Designing a minibinder for a bacterial Roadblock/LAMTOR2 domain protein

The binder covers the exposed edge of a β-sheet on its target, a bacterial Roadblock/LAMTOR2 domain-containing protein, along with the helices on either side. A binder strand pairs with that edge through backbone hydrogen bonds. The binder's sheet leans against one flanking helix, and its second helix lies along the other. All structures and outcomes here are computed, not measured.

Target sequence: MPFKAILKTLVEKTRGATGAILLDWEGEAVADFSKISDIDLPAIGAHKDIILNRTRDALTRLKGENMSPNAFIGDGVKTIGISTELAKIALSTIKEGYYLVVTMEKNKPLGMAFFESKKAIKDIEREMG

Starting design: MIRVYQLGPSGYLIIEFRRNEDGSVTPDYIIVFAEDEYDLEEIEEALERLRELKEEADEAEARAIREVLEELEELRELVEAEQ

Modelled complex:
């Protein structure tokens, strides 16, 4: 599958990446690749909306700090990096409501994941048409 | 407790503090970019802003900011090398 090959390249080029998943707008996996044993990729896909809603809620609290409440809705956010005690993730939006998620080793920086995700998105969008 | 910072025209940092059972505080963070392309000027603006925030940060906040600095320094180096 060309999508899986793109994800494999993304993971292999990104220092510290453990896996990647391409999600459609309904949150279903289109393709995935994992470098280590089974990462719970379906659980990551199921949590996509929680991640976006938590991000949106936090940015909405900035309303009184001169941020447009609509700057984030739909087509305003391109990339989110998330670091919690349990996980480190790069999430990127793609055309047609698709999402690219890269999972990282917790002690590795996200910078290369951001950089390589933009390259992978160009390849993914080319395959989508 | 949640703190939200703007890092430039399209960059944001959200830090959420969690209190552990032993009384220590663990920071979680979210970095947001609203643009497709990171240019060097925007990345360097975000780095400068983060250094300013770090100077006034408490211990937990400084830990989160230091990690974000490392992440954006890595991104800056990769973008610079490609140009």
């Amino acid at each position: 599958m060309p999508f899986k090959a793109i994800l494999k390249t993304l993971v292999e080029k990104t220092r510290g990446a453990t896996g990647a998943i391409l999600l459609d707008w309904e949150g279903e996996a289109v393709a995935d690749f994992s470098k280590i044993s089974d990462i719970d990729l379906p659980a990551i896909g199921a949590h996509k909306d929680i991640i976006l809603n938590r991000t949106r809620d936090a940015l909405t609290r900035l309303k009184g700090e001169n941020m447009s409440p609509n700057a984030f809705i739909g087509d305003g956010v391109k990339t989110i990096g998330i670091s919690t005690e349990l996980a480190k993730i790069a999430l990127s939006t793609i055309k047609e409501g698709y999402y690219l998620v890269v999972t990282m080793e917790k002690n590795k920086p996200l910078g290369m994941a951001f950089f390589e995700s933009k390259k992978a998105i160009k390849d993914i969008e080319r395959e989508m048409g | 407790m949640i703190r939200v910072y703007q890092l430039g025209p399209s960059g944001y940092l959200i830090i959420e503090f969690r209190r552990n059972e032993d009384g220590s505080v663990t920071p979680d963070y979210i970095i947001v970019f609203a643009e497709d392309e990171y240019d060097l000027e925007e990345i360097e603006e975000a780095l400068e802003r983060l250094r300013e925030l770090k100077e006034e940060a408490d211990e937990a906040e400084a830990r989160a900011i230091r990690e974000v600095l490392e992440e954006l320094e890595e991104l800056r180096e990769l973008v610079e090398a490609e140009q």

Each variant is made from the working design, the best so far, and compared with it. Changes are always in the 83-residue binder.

1. Does Glu67Asn improve on the working design's predicted binding? Glu67, in the second helix, forms a salt bridge with the target's Lys88. Prediction: No, binding is on a par, so the change is set aside. Asn67 has no lasting target contact, while the binder's Tyr38 gains a hydrogen bond to the target's Phe114 backbone. The bridge seems dispensable, perhaps because the binder's Glu71 also pairs with that lysine.

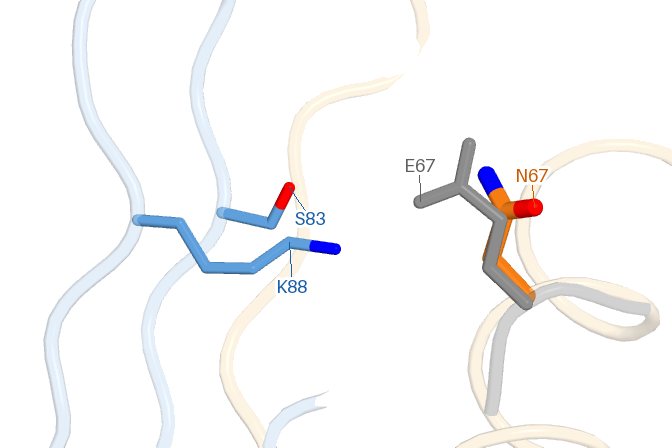
Glu67Asn near the target's Ser83 and Lys88, with the old side chain in gray, the new one in orange and target residues in blue. Dashes in these pictures mark polar contacts in a single prediction; some don't hold up in repeat predictions, and the text doesn't count them.

2. Is Asp36Trp + Leu78Ile predicted to be a stronger binder? Asp36, in a loop, forms a salt bridge with the target's Lys78 and hydrogen-bonds through its backbone to the target's Lys118. Leu78, in the second helix, rests on the target's Met112 and Phe115. Prediction: No, it binds about as well, and neither change is kept. Trp36 spreads across the target's Lys78, Thr79, Ser92, Phe114 and Lys118, while Ile78 meets Gly111 and Phe115. The added packing may only offset the lost salt bridges, which include those of the binder's Glu16 and Glu67.

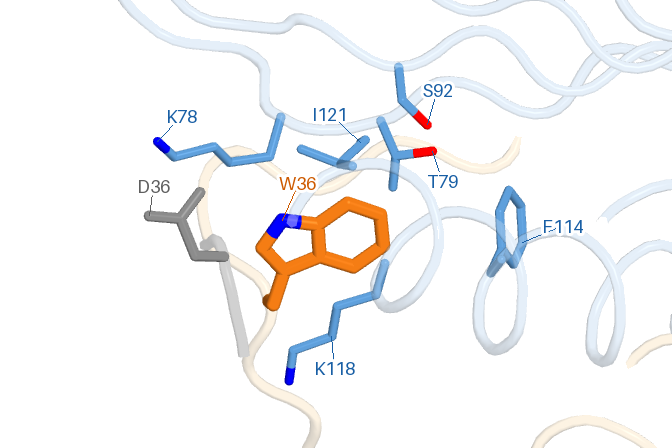
Asp36Trp among the target's Lys78, Thr79, Ser92, Phe114 and Lys118.

3. Would Glu37Leu + Glu71Arg be expected to tighten or loosen the grip on the target? Glu37, in a loop, only grazes the target's Lys118. Glu71, in the second helix, forms a salt bridge with the target's Lys88 and lies against Pro109 and Leu110. Prediction: Loosen it greatly, and the pair is dropped. The binder can no longer be placed reliably, so its new contacts are unknown. Arginine facing a lysine could turn attraction into repulsion, though this variant cannot separate the two changes.

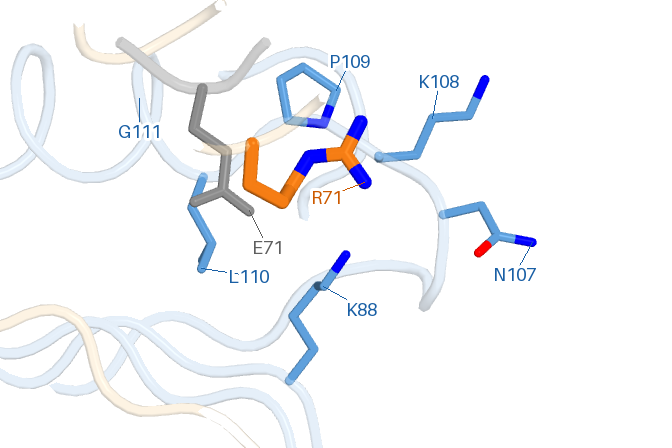
Glu71Arg beside the target's Lys88, Pro109 and Leu110.

4. What happens to predicted affinity when Glu74Lys + Leu75Phe is introduced into the second helix? Glu74 forms a salt bridge with the target's Arg15, lies against Pro109, Gly111 and Met112, and hydrogen-bonds to the Gly111 and Met112 backbone. Leu75 sits on the target's Phe114 and Phe115. Prediction: Affinity falls sharply, and both changes are discarded. Lys74 still touches the target's Pro109 and Met112 but loses the bridge and hydrogen bonds, while Phe75 keeps the leucine's partners. The start of a helix, as here on the target, exposes backbone NH groups that suit a carboxylate and not a lysine, which probably explains part of the loss.

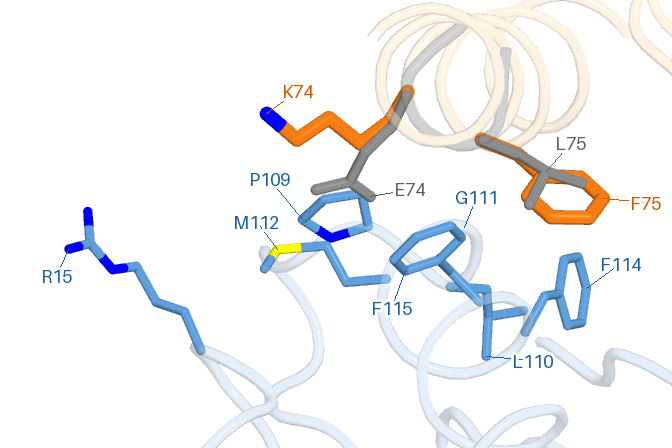
Glu74Lys + Leu75Phe against the target's Arg15, Gly111, Met112, Phe114 and Phe115.

5. Does Arg18Lys + Tyr38Gly bring better predicted binding? Arg18, on the second strand, has no stable target contact. Tyr38, in a loop, hydrogen-bonds to the target's Thr79 and leans on Lys118. Prediction: No, binding is comparable, and the working design stands. Lys18 also makes no stable contact, and Gly38 just brushes the target's Lys118. Losing a whole ring without apparent cost suggests that it contributes little.

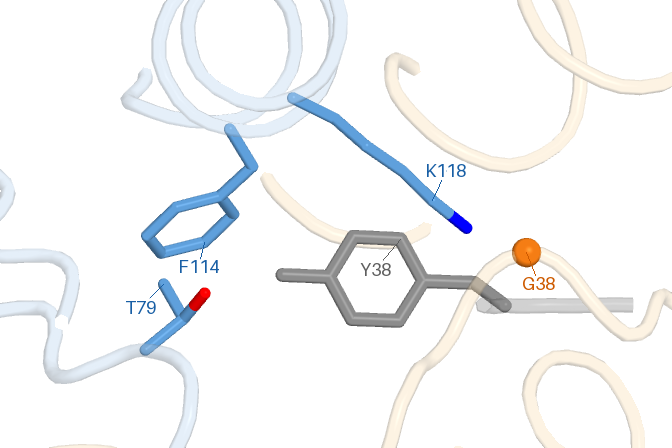
Tyr38Gly near the target's Thr79, Phe114 and Lys118.

6. Is Leu75Phe alone modelled as a stronger binder? Leu75 nestles against the target's Phe114 and Phe115. Prediction: No, it is weaker, so leucine stays. Phe75 touches both rings and also the target's Gly111, but the binder's Glu67 loses its salt bridge and Glu70 leaves the target's Pro109. The bulkier side chain may nudge the helix out of place. The loss is smaller than in variant 4, suggesting that Glu74Lys adds a cost of its own there.

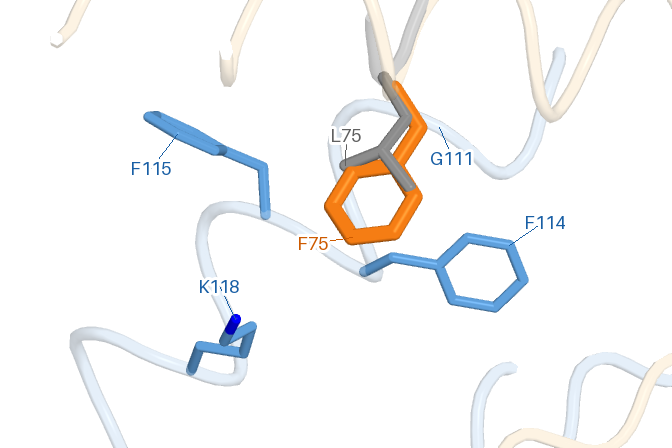
Leu75Phe against the target's Gly111, Phe114 and Phe115.

7. Would Glu37Asn tighten or loosen the modelled grip? The loop residue Glu37 makes only glancing contact with the target's Lys118. Prediction: Neither, likely, and it is not carried forward. Asn37 makes no regular contact, though the binder's Val32 now reaches the target's Thr55. The charge here seems unimportant, which points toward Glu71Arg in variant 3 without clearing the leucine.

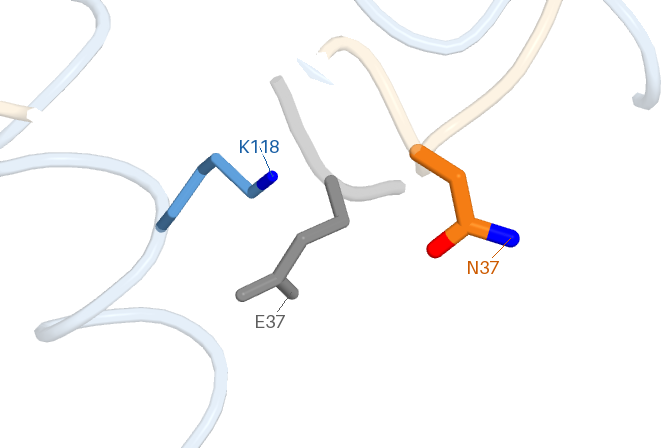
Glu37Asn near the target's Lys118.

8. What happens to computed affinity with Ile30Phe? Ile30, on the third strand, which pairs with the target's sheet, rests against the target's Ile82. Prediction: Affinity rises, and this variant becomes the working design. Phe30 has the same partner, so the contacts alone do not explain the gain. A larger ring may fill the hydrophobic space beside the paired strands more fully.

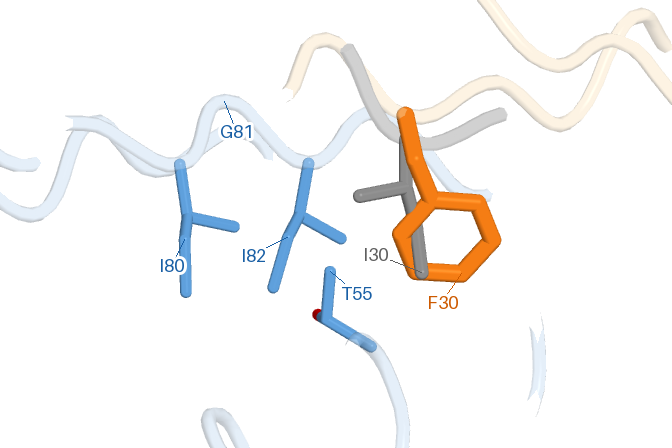
Ile30Phe beside the target's Thr55, Ile80 and Ile82.

9. Does Glu82Gly improve predicted binding over the new working design? Glu82, at the end of the second helix, lies against the target's Phe115. Prediction: No, binding is much the same, and the change is left behind. Gly82 loses that contact. Elsewhere, the binder's Thr26 gains a hydrogen bond to the target's Glu85 as the binder's Asp28 loses one. The helix tip probably adds little to the interface.

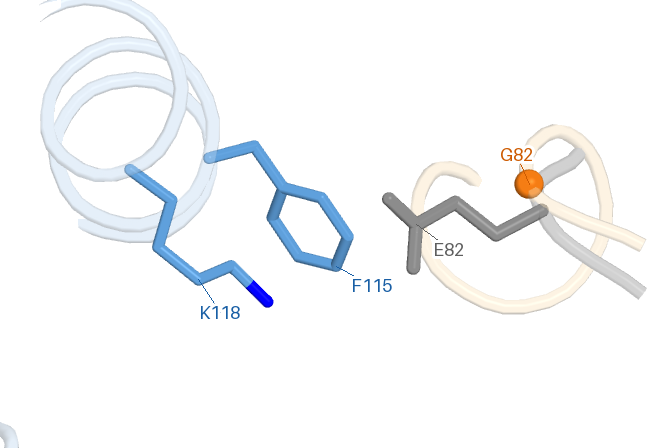
Glu82Gly near the target's Phe115 and Lys118.

10. Is Glu67Tyr + Glu74Ile expected to bind more strongly? In this working design Glu67 only skims the target's Ser83 and Lys88, while Glu74 pairs with the target's Arg15 and hydrogen-bonds to the Gly111 and Met112 backbone. Prediction: No, it binds more weakly, and neither change is adopted. Tyr67 finds no lasting partner. Ile74 touches the target's Pro109 and Gly111 but cannot make the polar contacts. Since position 67 tolerates asparagine, the loss of Glu74 is the likelier cause.

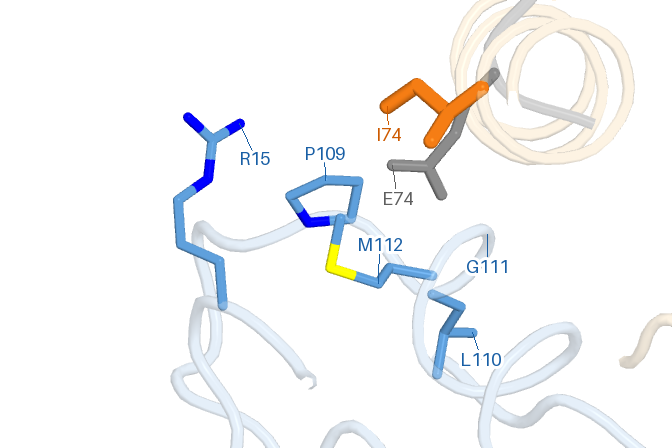
Glu74Ile beside the target's Arg15, Pro109, Gly111 and Met112.

11. Would Ile2Leu tighten or loosen the predicted grip? Ile2, on the first strand, has no consistent contact with the target. Prediction: Probably neither, so isoleucine remains. Leu2 reaches the target's Arg61, and the binder's Phe30 now touches the target's Arg54. Exchanging similar side chains at the rim seems to add little.

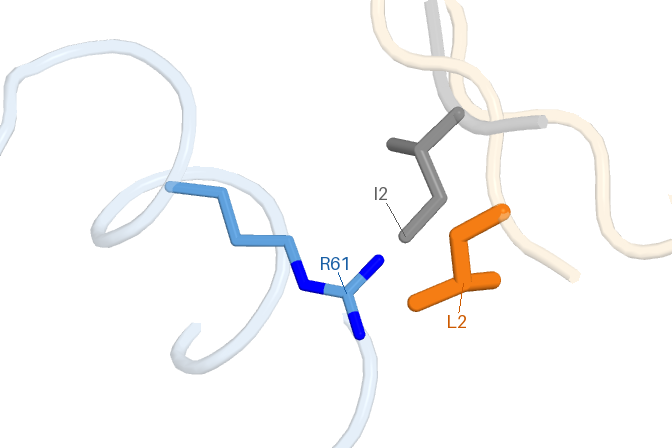
Ile2Leu near the target's Arg61, with the old binder laid onto the new pose.

12. What does Glu74Asp do to predicted affinity? Glu74 reaches the target's Arg15, Pro109, Gly111 and Met112, hydrogen-bonding to the backbone of the last two. Prediction: Affinity falls, and glutamate is retained. Asp74 still touches the target's Gly111 and hydrogen-bonds to the Met112 backbone, but loses the Gly111 hydrogen bond, the Arg15 bridge and the Pro109 contact. The charge is unchanged and the side chain one carbon shorter, so reach appears to matter as well as chemistry.

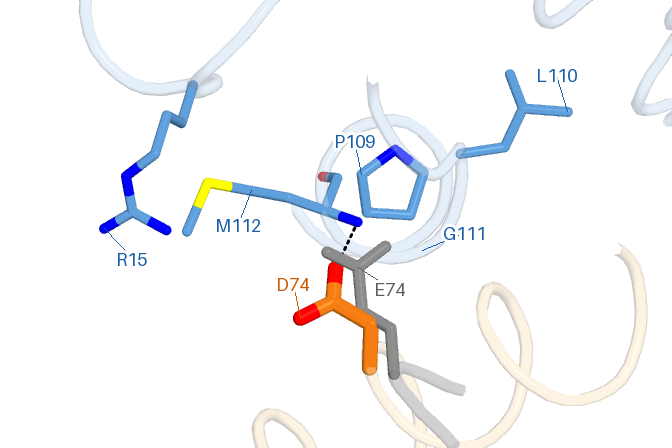
Glu74Asp beside the target's Arg15, Pro109, Gly111 and Met112.

13. Has predicted binding improved in the Tyr12Lys version? Tyr12, on the second strand, lies against the target's Leu59 and Lys63 and hydrogen-bonds to that lysine. Prediction: No, binding is on a par, and the working design is unchanged. Lys12 has no settled contact, while the binder's Glu16 gains a salt bridge to the target's Arg61 and the binder's Phe30 meets the target's Ala58. Either these compensate or the tyrosine contributes little.

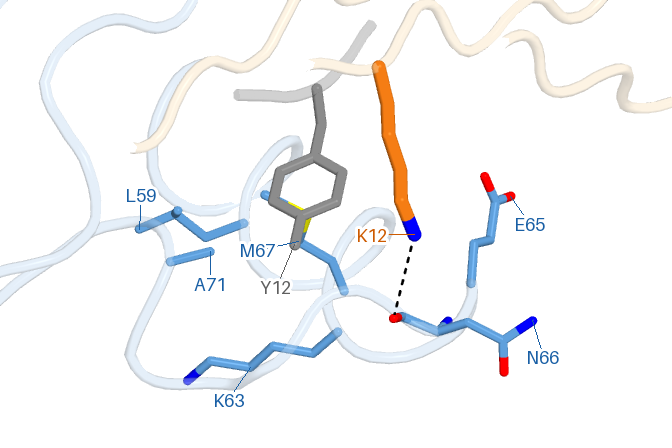
Tyr12Lys near the target's Leu59 and Lys63.

14. Is Tyr12Phe + Glu35Ser a stronger binder in the models? Tyr12 contacts the target's Leu59 and Lys63, and Glu35, in a loop, scarcely reaches the target's Lys78. Prediction: Yes, stronger, and both changes join Ile30Phe in the working design. Phe12 settles on the target's Leu59 and Leu62, the Ser35 backbone hydrogen-bonds to the target's Lys118, and the binder's Tyr38 meets the target's Phe114. A ring without a hydroxyl may suit the leucines, and serine may let the loop sit closer, but neither change is tested alone.

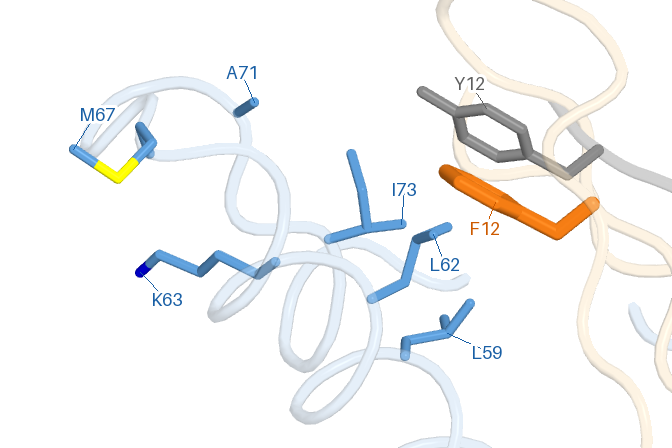
Tyr12Phe beside the target's Leu59, Leu62 and Lys63.

15. Would Glu71Gln + Leu78Pro be predicted to tighten or loosen the grip? In the second helix, Glu71 pairs with the target's Lys88 and touches Pro109 and Leu110, while Leu78 covers the target's Met112 and Phe115. Prediction: Loosen it considerably, so the pair is rejected. Gln71 trades the salt bridge for a hydrogen bond to the target's Leu110 backbone, and Pro78 touches only the target's Gly111. The binder's Ile14, Phe30 and Phe33 also lose contacts. Proline probably distorts the helix, though the lost charge may contribute too.

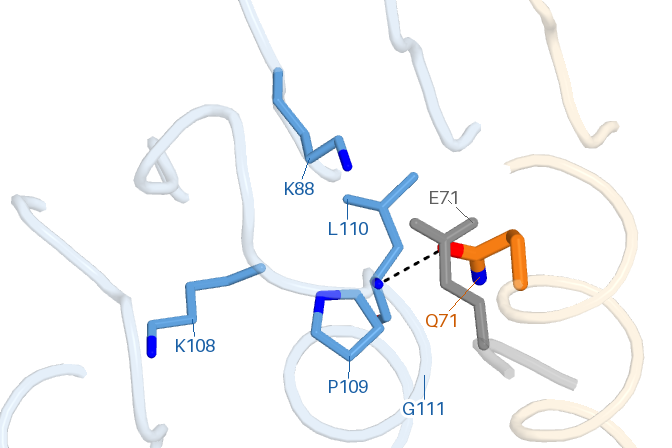
Glu71Gln beside the target's Lys88, Pro109 and Leu110.

16. What happens to modelled affinity when Ala34Thr is introduced? Ala34, in the loop after the third strand, lightly touches the target's Gly76, Val77 and Lys78. Prediction: Affinity holds steady, and alanine stays. Thr34 rests on the target's Gly76, a small gain in packing that apparently makes little difference.

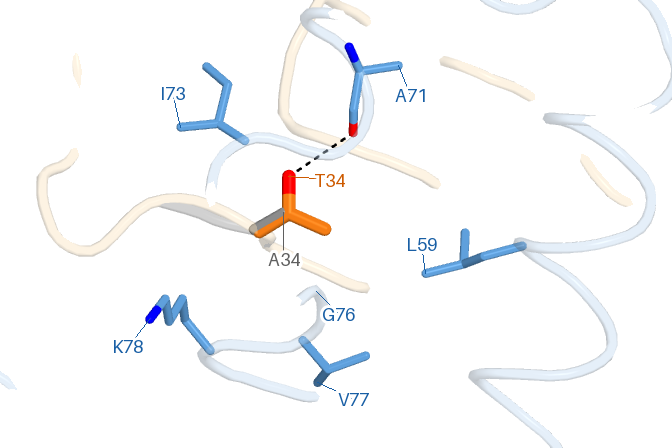
Ala34Thr near the target's Gly76, Val77 and Lys78.

The best design overall is variant 14, carrying Tyr12Phe + Ile30Phe + Glu35Ser. It is predicted to bind far better than the starting design, with a confidently modelled interface.

Final design: MIRVYQLGPSGFLIIEFRRNEDGSVTPDYFIVFASDEYDLEEIEEALERLRELKEEADEAEARAIREVLEELEELRELVEAEQ

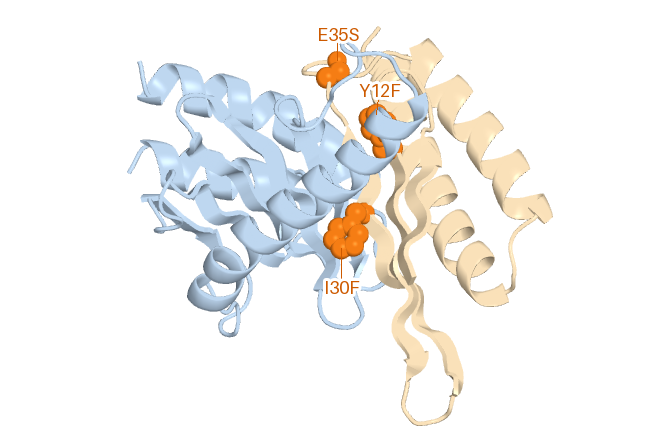
The whole final complex, with the target in pale blue, the binder in pale orange and side chains that differ from the start as orange spheres.

What does this target want from a binder? The predictions favor a strand, binder residues 29 to 33, paired with the target's sheet edge from Lys78 to Ser83, with hydrophobic side chains around it. Phe30, the only change predicted to help on its own, lies on the target's Ile80 and Ile82. The binder's Val4, Phe12 and Ile14 cover the helix bearing the target's Thr55, Ala58, Leu59 and Leu62, although Phe12 shares its credit with Ser35.

On the binder's second helix, the predictions favor glutamate at 74, long enough to cap the target's backbone at Gly111 and Met112, and leucine at 75 against the target's Phe114 and Phe115. They also support keeping Glu71 opposite the target's Lys88 and an aliphatic residue at 78, though these are changed only in pairs. They disfavor a shorter, hydrophobic or positive residue at 74, phenylalanine at 75 and, less certainly, arginine at 71 or proline at 78. Binder positions 2, 18, 34, 36 to 38, 67 and 82 each accept a substitution with little predicted effect, so extra contacts at the rim should not be assumed to help.